Side-chain swaps in a minibinder for an ABC transporter protein

The target is an inner membrane ABC transporter ATP-binding protein from Enterobacteriaceae.

Target sequence: MSQTPLIKSGLLKEIICKALPLPVDDKSLSEVLHQVGLGKLAARIHDHDRWGDILSSGEKQRIALARLILRRPKWIFLDETTSHLEEQEAIRLLRLVREKLPTSGVIMVTHQPGVWNLADDICDISTVL

Starting binder: QHNGAANLFYPGNFKEALKEIPEATIKEAIKKGLSFLKERFGITEKQLEKLVDQILEKIKEKQ

Modelled complex:
């Protein structure tokens, strides 16, 4: 699943912050974890554990979103249909990403019309089929 | 019946920042980011490039 990062064992903060362009302090990491719905992990960022075995697929997706917010890419590609998250939570996280990354473009591929009303523009995939 | 849509979300100053980036670089980034569509919808590389061109055209129109 391309949206879920491979998470190994080790120190949680190092796993989340691996290969990020700038150092992340504990307060910033804790805030992002709370915002993506991983508040229970904020007190454990210095814990060493088998995180790949402990974390659910949905929690791994939330970590991928936390990494996204911390990495600050210019282009964000989301595939809601492969998400292990409920639709309302996916919408909340989309709004969070847009709030935190106001200079980034987002391209979200969905087949559900509820998201389409929020978009600035829509490209119907059927036009190229 | 709905086959899905690429939903575009533009930040307020995003398109002005894109003027400093070559169009070919933007096109390649979008094509790479949407390459999963080939397996998801069974589309060819040419069909993907057509969709990416449509997306790029819409981005340019909003400027």

Every structure and binding outcome here is a computed prediction rather than a measurement.

Problem: The template is the best binder so far, initially the starting one. Say what the swaps Ala5Asp, Phe9Thr and Gly33Trp together do to its interaction with the target.

Solution: They greatly loosen the predicted interaction. In the template's strand, Ala5 rests on target Trp116, and Phe9 lies against target Leu94, Arg98, Val106, Leu118 and Ala119. Helical Gly33 grazes target Phe77. The mutant has no reliable placement, so losing the Phe9 ring is only one plausible cause.

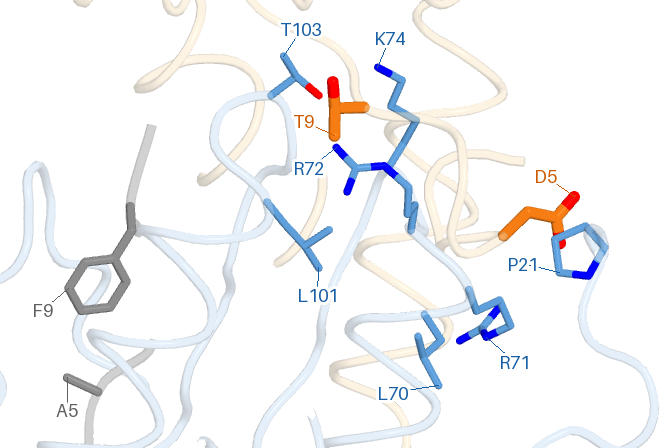
Phe9Thr and Ala5Asp, laid onto the template's pose near target Leu70, Arg71 and Arg72, with old side chains gray, new ones orange and target residues blue. These views use one predicted model apiece and draw its polar contacts as dashes; some don't hold up in repeat predictions, and the text doesn't count them.

Problem: Does the Leu8Ile, Tyr10Pro mutant bind less or more avidly than the template?

Solution: Less avidly, by prediction. Leu8 sits against target Ile107 and Asp121, while Tyr10, in the following loop, hydrogen-bonds to target Asp120 and Asp121. One swap moves a branch closer to the backbone and the other removes a backbone NH, but the mutant's position is too uncertain to tell which matters.

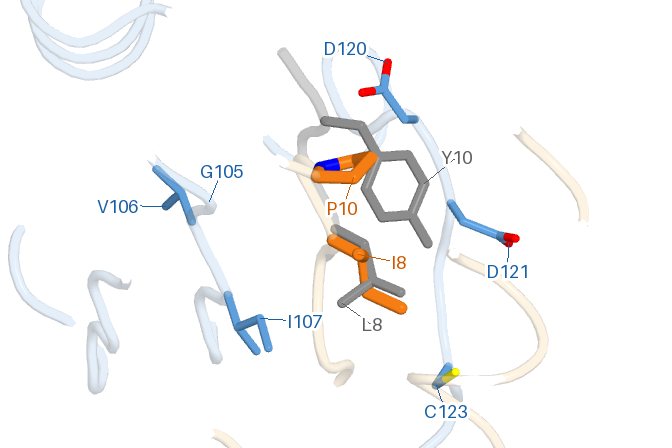
Leu8Ile and Tyr10Pro with target Ile107, Asp120 and Asp121.

Problem: Would Leu8Glu with Leu34Glu likely compromise the binder's hold?

Solution: Yes, the predicted hold is far weaker. Both leucines touch target Ile107, and Leu34, on the second helix, also meets target Phe77. No dependable pose emerges, but placing two carboxylates against these nonpolar residues is probably costly.

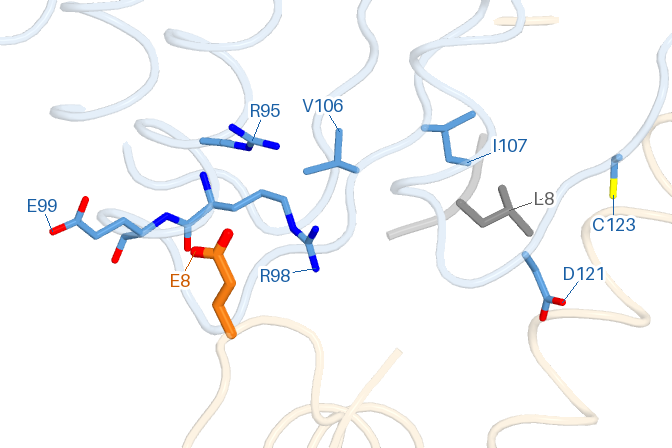
Leu8Glu, laid onto the template's pose, with target Val106, Ile107 and Asp121.

Problem: What happens to affinity when Leu34Met and Phe36Ile enter the second helix?

Solution: Predicted affinity falls. Met34 keeps target Phe77 but loses target Ile107, and Ile36 keeps target Asp79 but loses target Val109. Each gives up a nonpolar partner, suggesting that shape matters here as well as hydrophobicity.

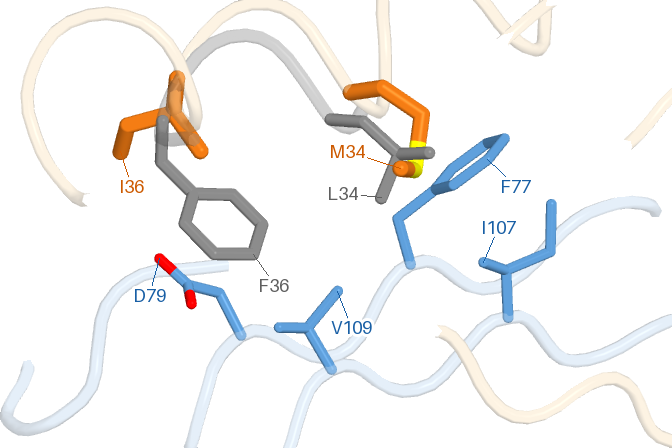
Phe36Ile and Leu34Met with target Phe77, Asp79, Ile107 and Val109.

Problem: Is the Arg40Ala, Lys50Arg, Leu51Val mutant worse at binding than the template?

Solution: Yes, it is predicted to be worse. Ala40 cannot make the salt bridge that Arg40 forms with target Asp79. On the third helix, Arg50 only brushes target Val128, and the unchanged Gln47 loses its hydrogen bond to that residue. Val51 keeps that neighbour and adds target Ile125, but this apparently fails to compensate.

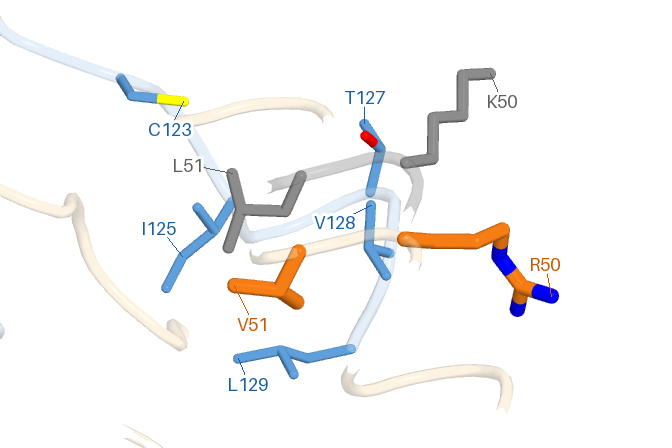
Leu51Val and Lys50Arg with target Ile125, Val128 and Leu129.

Problem: Give me a call on Ala5Lys: keep, cut, or indifferent?

Solution: Indifferent; predicted binding is flat. Lys5 retains the backbone hydrogen bond to target Thr110 and the contact with target Trp116, adding packing against target Ile122 and a salt bridge to target Asp124. The extra contacts bring no clear gain, so the template keeps alanine.

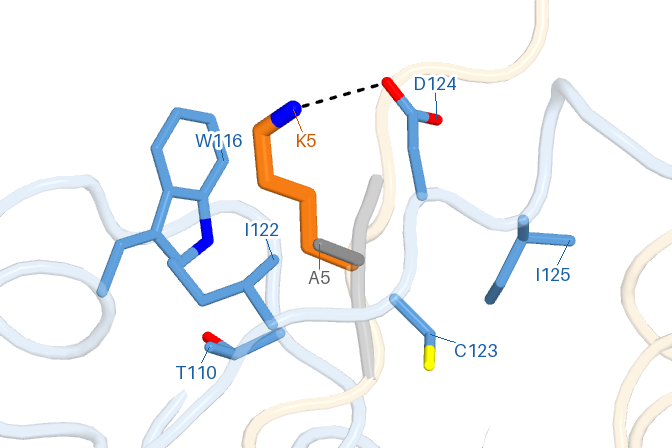
Ala5Lys with target Trp116, Ile122 and Asp124.

Problem: Say what Ala5Val does to the interaction.

Solution: Nothing notable; the modelled interaction holds. Val5 also preserves alanine's contacts and reaches target Ile122, while the binder's Tyr10 loses its bond to target Asp121. Position 5 seems to accept quite different side chains, and the template is unchanged.

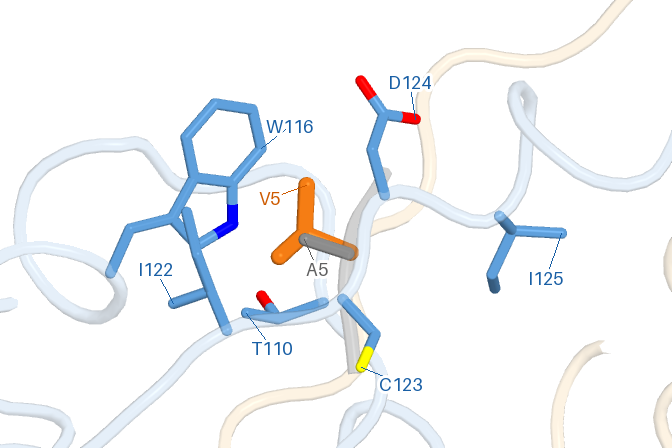
Ala5Val with target Thr110, Trp116 and Ile122.

Problem: Does the mutant carrying Phe9Leu, Phe14Trp and Gln47Asn bind less or more avidly than the template?

Solution: Less avidly, according to the prediction. Leu9 keeps its backbone bond to target Val106 but no longer reaches target Leu94, Arg98 or Leu118. Trp14, on the first helix, holds target Trp75 but loses target Gly105, and Asn47 preserves the bond to target Val128. An underfilled pocket at position 9 is a likely contributor, though it is not tested alone.

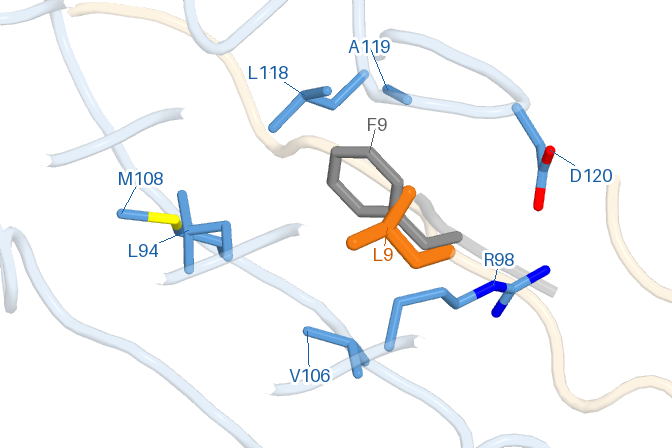
Phe9Leu with target Leu94, Arg98, Val106 and Leu118.

Problem: Would Gln54Asn likely compromise the hold?

Solution: Unlikely; the computed hold stays about the same. Gln54, on the third helix, hydrogen-bonds to target Thr127, which the shorter asparagine only skims. That bond appears to contribute little. The template retains glutamine.

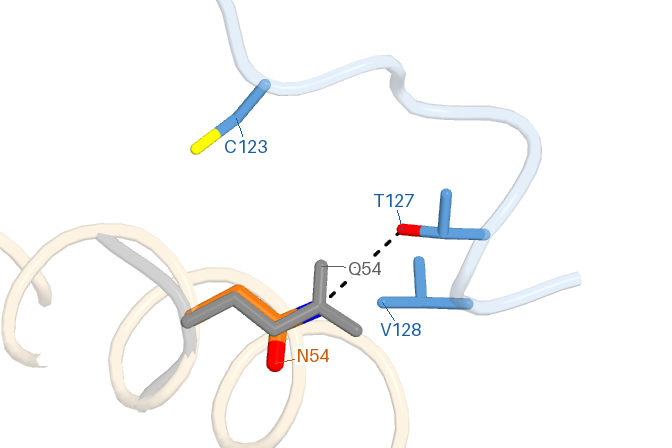
Gln54Asn with target Cys123, Thr127 and Val128.

Problem: What happens to affinity with Ile30Leu and Gln54Leu?

Solution: It is predicted to fall. Leu30, on the second helix, stays on target Trp75 but trades target Ile107 for Phe77, and the binder's Leu34 also loses target Ile107. Leu54 cannot hydrogen-bond to target Thr127. Since Asn54 loses that bond harmlessly, the altered packing is the likelier cause, although leucine at 54 may carry its own cost.

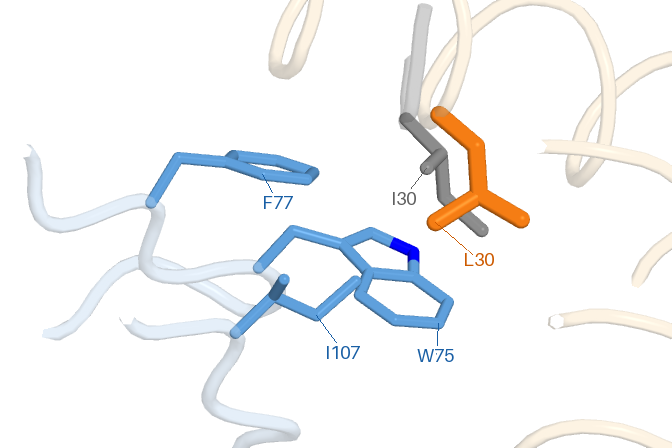
Ile30Leu with target Trp75, Phe77 and Ile107.

Problem: Is the Phe9Leu, Phe36Trp mutant worse at binding than the template?

Solution: Yes, its modelled binding is worse. Trp36 keeps phenylalanine's partners, target Asp79 and Val109, but Leu9 is left with only target Ala119. Hydrogen bonds from the binder's strand to target Val106, Met108 and Thr110 disappear. This suggests that the Phe9 ring helps seat the whole strand, though Trp36 may share the blame.

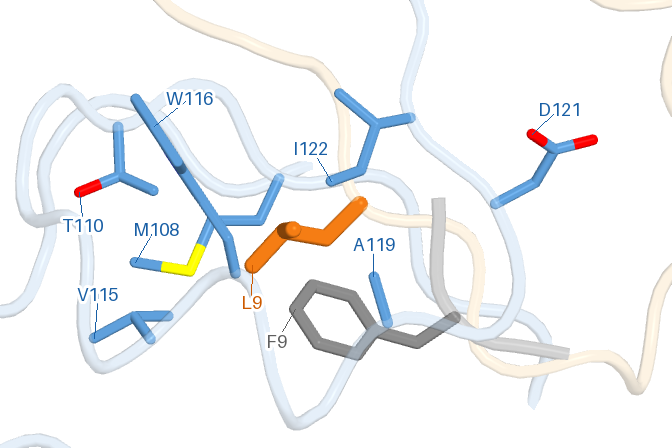
Phe9Leu, with the old binder laid onto the new pose, near target Met108, Trp116 and Ala119.

Problem: Give me a call on Ala5Lys, Ala6Val and Gly12Lys together: keep, cut, or indifferent?

Solution: Keep; predicted binding improves, and all three enter the template. Lys5 touches target Ile122 and pairs with target Asp124, while losing target Thr110 and Trp116. Val6, a residue well suited to strands, maintains the backbone bond to target Cys123. In the loop, Gly12 hardly meets target Pro102, whereas Lys12 rests against it and forms a backbone hydrogen bond. Ala5Lys alone is neutral, so the gain probably needs at least one of the other swaps.

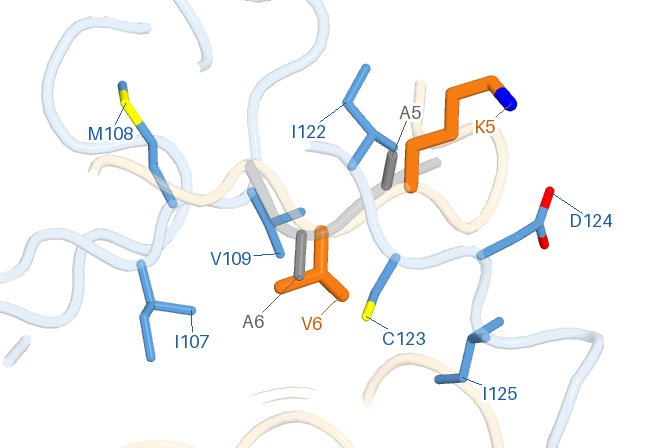
Ala5Lys and Ala6Val with target Ile122, Cys123 and Asp124.

Problem: Say what Ile26Met and Ala29Thr do to the interaction.

Solution: They tighten the predicted interaction, and both join the template. On the second helix, Ile26 only grazes target Trp75, and Ala29 target Phe77. Flexible Met26 now lies against the tryptophan, and the larger Thr29 meets both rings. Better coverage of this aromatic patch is a reasonable explanation for the pair's effect.

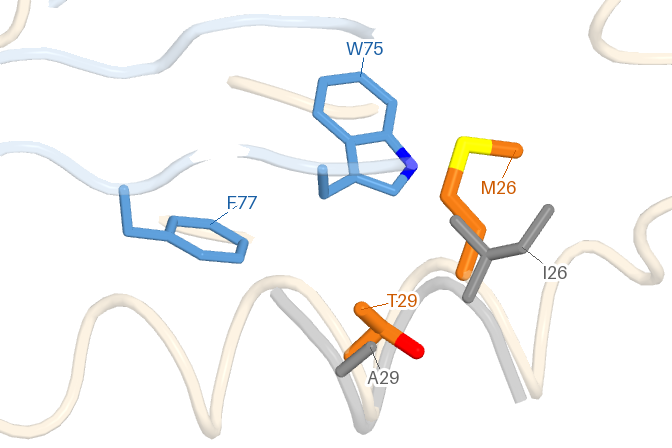
Ala29Thr and Ile26Met with target Trp75 and Phe77.

Problem: Does the Leu8Ala, Met26Val, Ile30Val mutant bind less or more avidly than the template?

Solution: The prediction is less avidly. Ala8 keeps the backbone bonds to target Asp120 and Asp121 but gives up leucine's side-chain packing, including target Ile107. Val30 loses that same partner, while Val26 still touches target Trp75. The smaller side chains probably leave target Ile107 poorly covered.

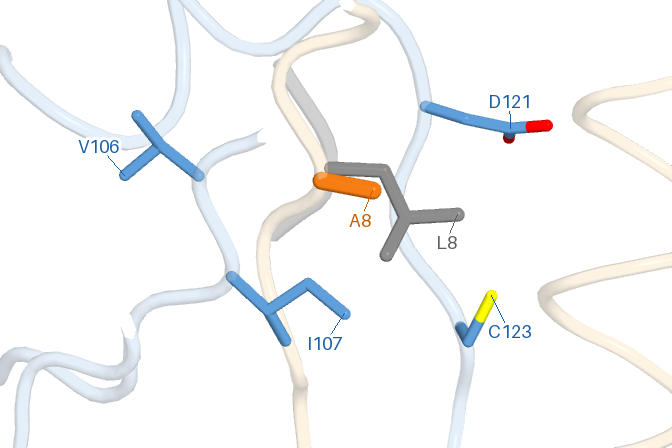
Leu8Ala with target Ile107, Asp121 and Cys123.

Problem: Would Asn3Glu with Lys50Thr likely compromise the hold?

Solution: Unlikely; the expected hold is about the same. Asn3, in the opening loop, only brushes target Asp124, and Glu3 finds no lasting partner. Thr50 touches target Val128 as lysine does. Neither position appears demanding, and neither swap is carried forward.

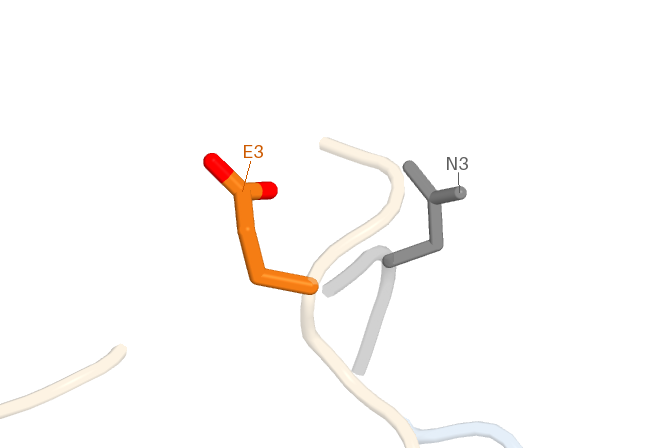
Asn3Glu, with no target residue close enough to be drawn.

Problem: What happens to affinity when Gly4Ala, Leu8Thr and Gln47Phe are introduced?

Solution: Computed affinity falls. Ala4, just before the strand, loses glycine's backbone bond to target Ile125, perhaps because a methyl group fits poorly there. Thr8 keeps its backbone bonds but leaves target Ile107. Phe47 still touches target Val128 but has no side-chain donor for its backbone. Any of these losses could contribute.

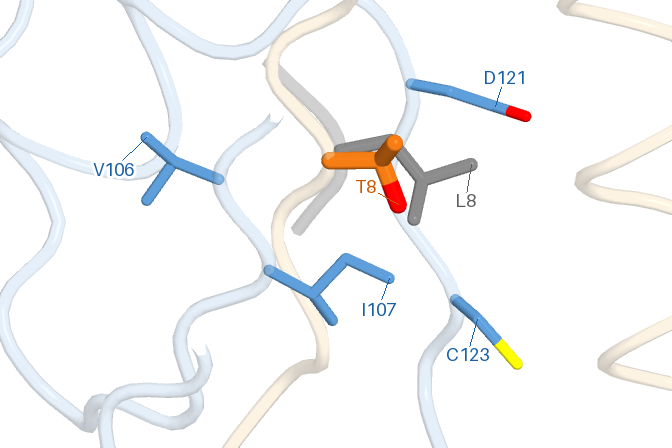
Leu8Thr with target Val106, Ile107 and Asp121.

Problem: Is the Tyr10Pro mutant worse at binding than the template?

Solution: No, it is predicted to be better, and becomes the template. Pro10 gives up tyrosine's hydrogen bonds to target Arg98, Asp120 and Asp121, and simply rests against target Asp120. Nearby, the binder's Pro11 gains target Trp75 and its Asn13 gains target Thr103. Proline may stiffen the loop in a helpful shape. The earlier setback with Leu8Ile could therefore reflect that swap, although the template has changed since.

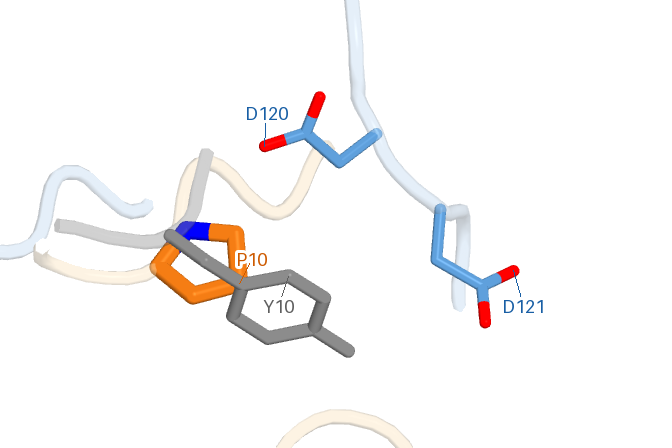
Tyr10Pro with target Asp120 and Asp121.

The best design overall carries Ala5Lys, Ala6Val, Tyr10Pro, Gly12Lys, Ile26Met and Ala29Thr. It is predicted to bind far better than the starting binder, with a confidently modelled interface.

Final binder: QHNGKVNLFPPKNFKEALKEIPEATMKETIKKGLSFLKERFGITEKQLEKLVDQILEKIKEKQ

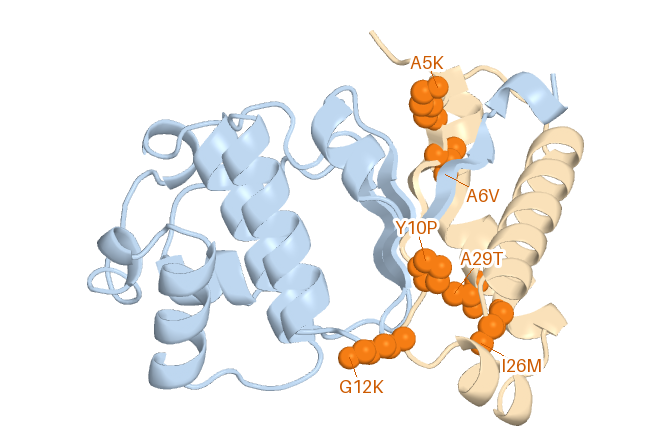
The whole final complex, with the target pale blue, the binder pale orange and side chains that differ from the start as orange spheres.

The predictions favor a binder whose residues 4 to 9 form backbone hydrogen bonds with two target strands, around Val106 to Met108 and Asp120 to Ile125. They favor glycine at binder position 4, leucine at 8 against target Ile107, and phenylalanine at 9 in the pocket by target Leu94 and Leu118. Every mutant altering these fares worse, though always alongside other swaps. Proline suits binder position 10, and lysine at 12 belongs to an improving combination with Lys5 and Val6.

On the second helix, the favored side chains cover target Trp75, Phe77, Ile107 and Val109: Thr29, introduced with Met26, plus Ile30, Leu34 and Phe36. Binder Arg40 supplies a positive partner for target Asp79. Binder positions 3, 5, 50 and 54 tolerate some variation. The predictions argue against shrinking the hydrophobic anchors, putting acidic side chains on the nonpolar patch, or assuming that an extra salt bridge will strengthen binding.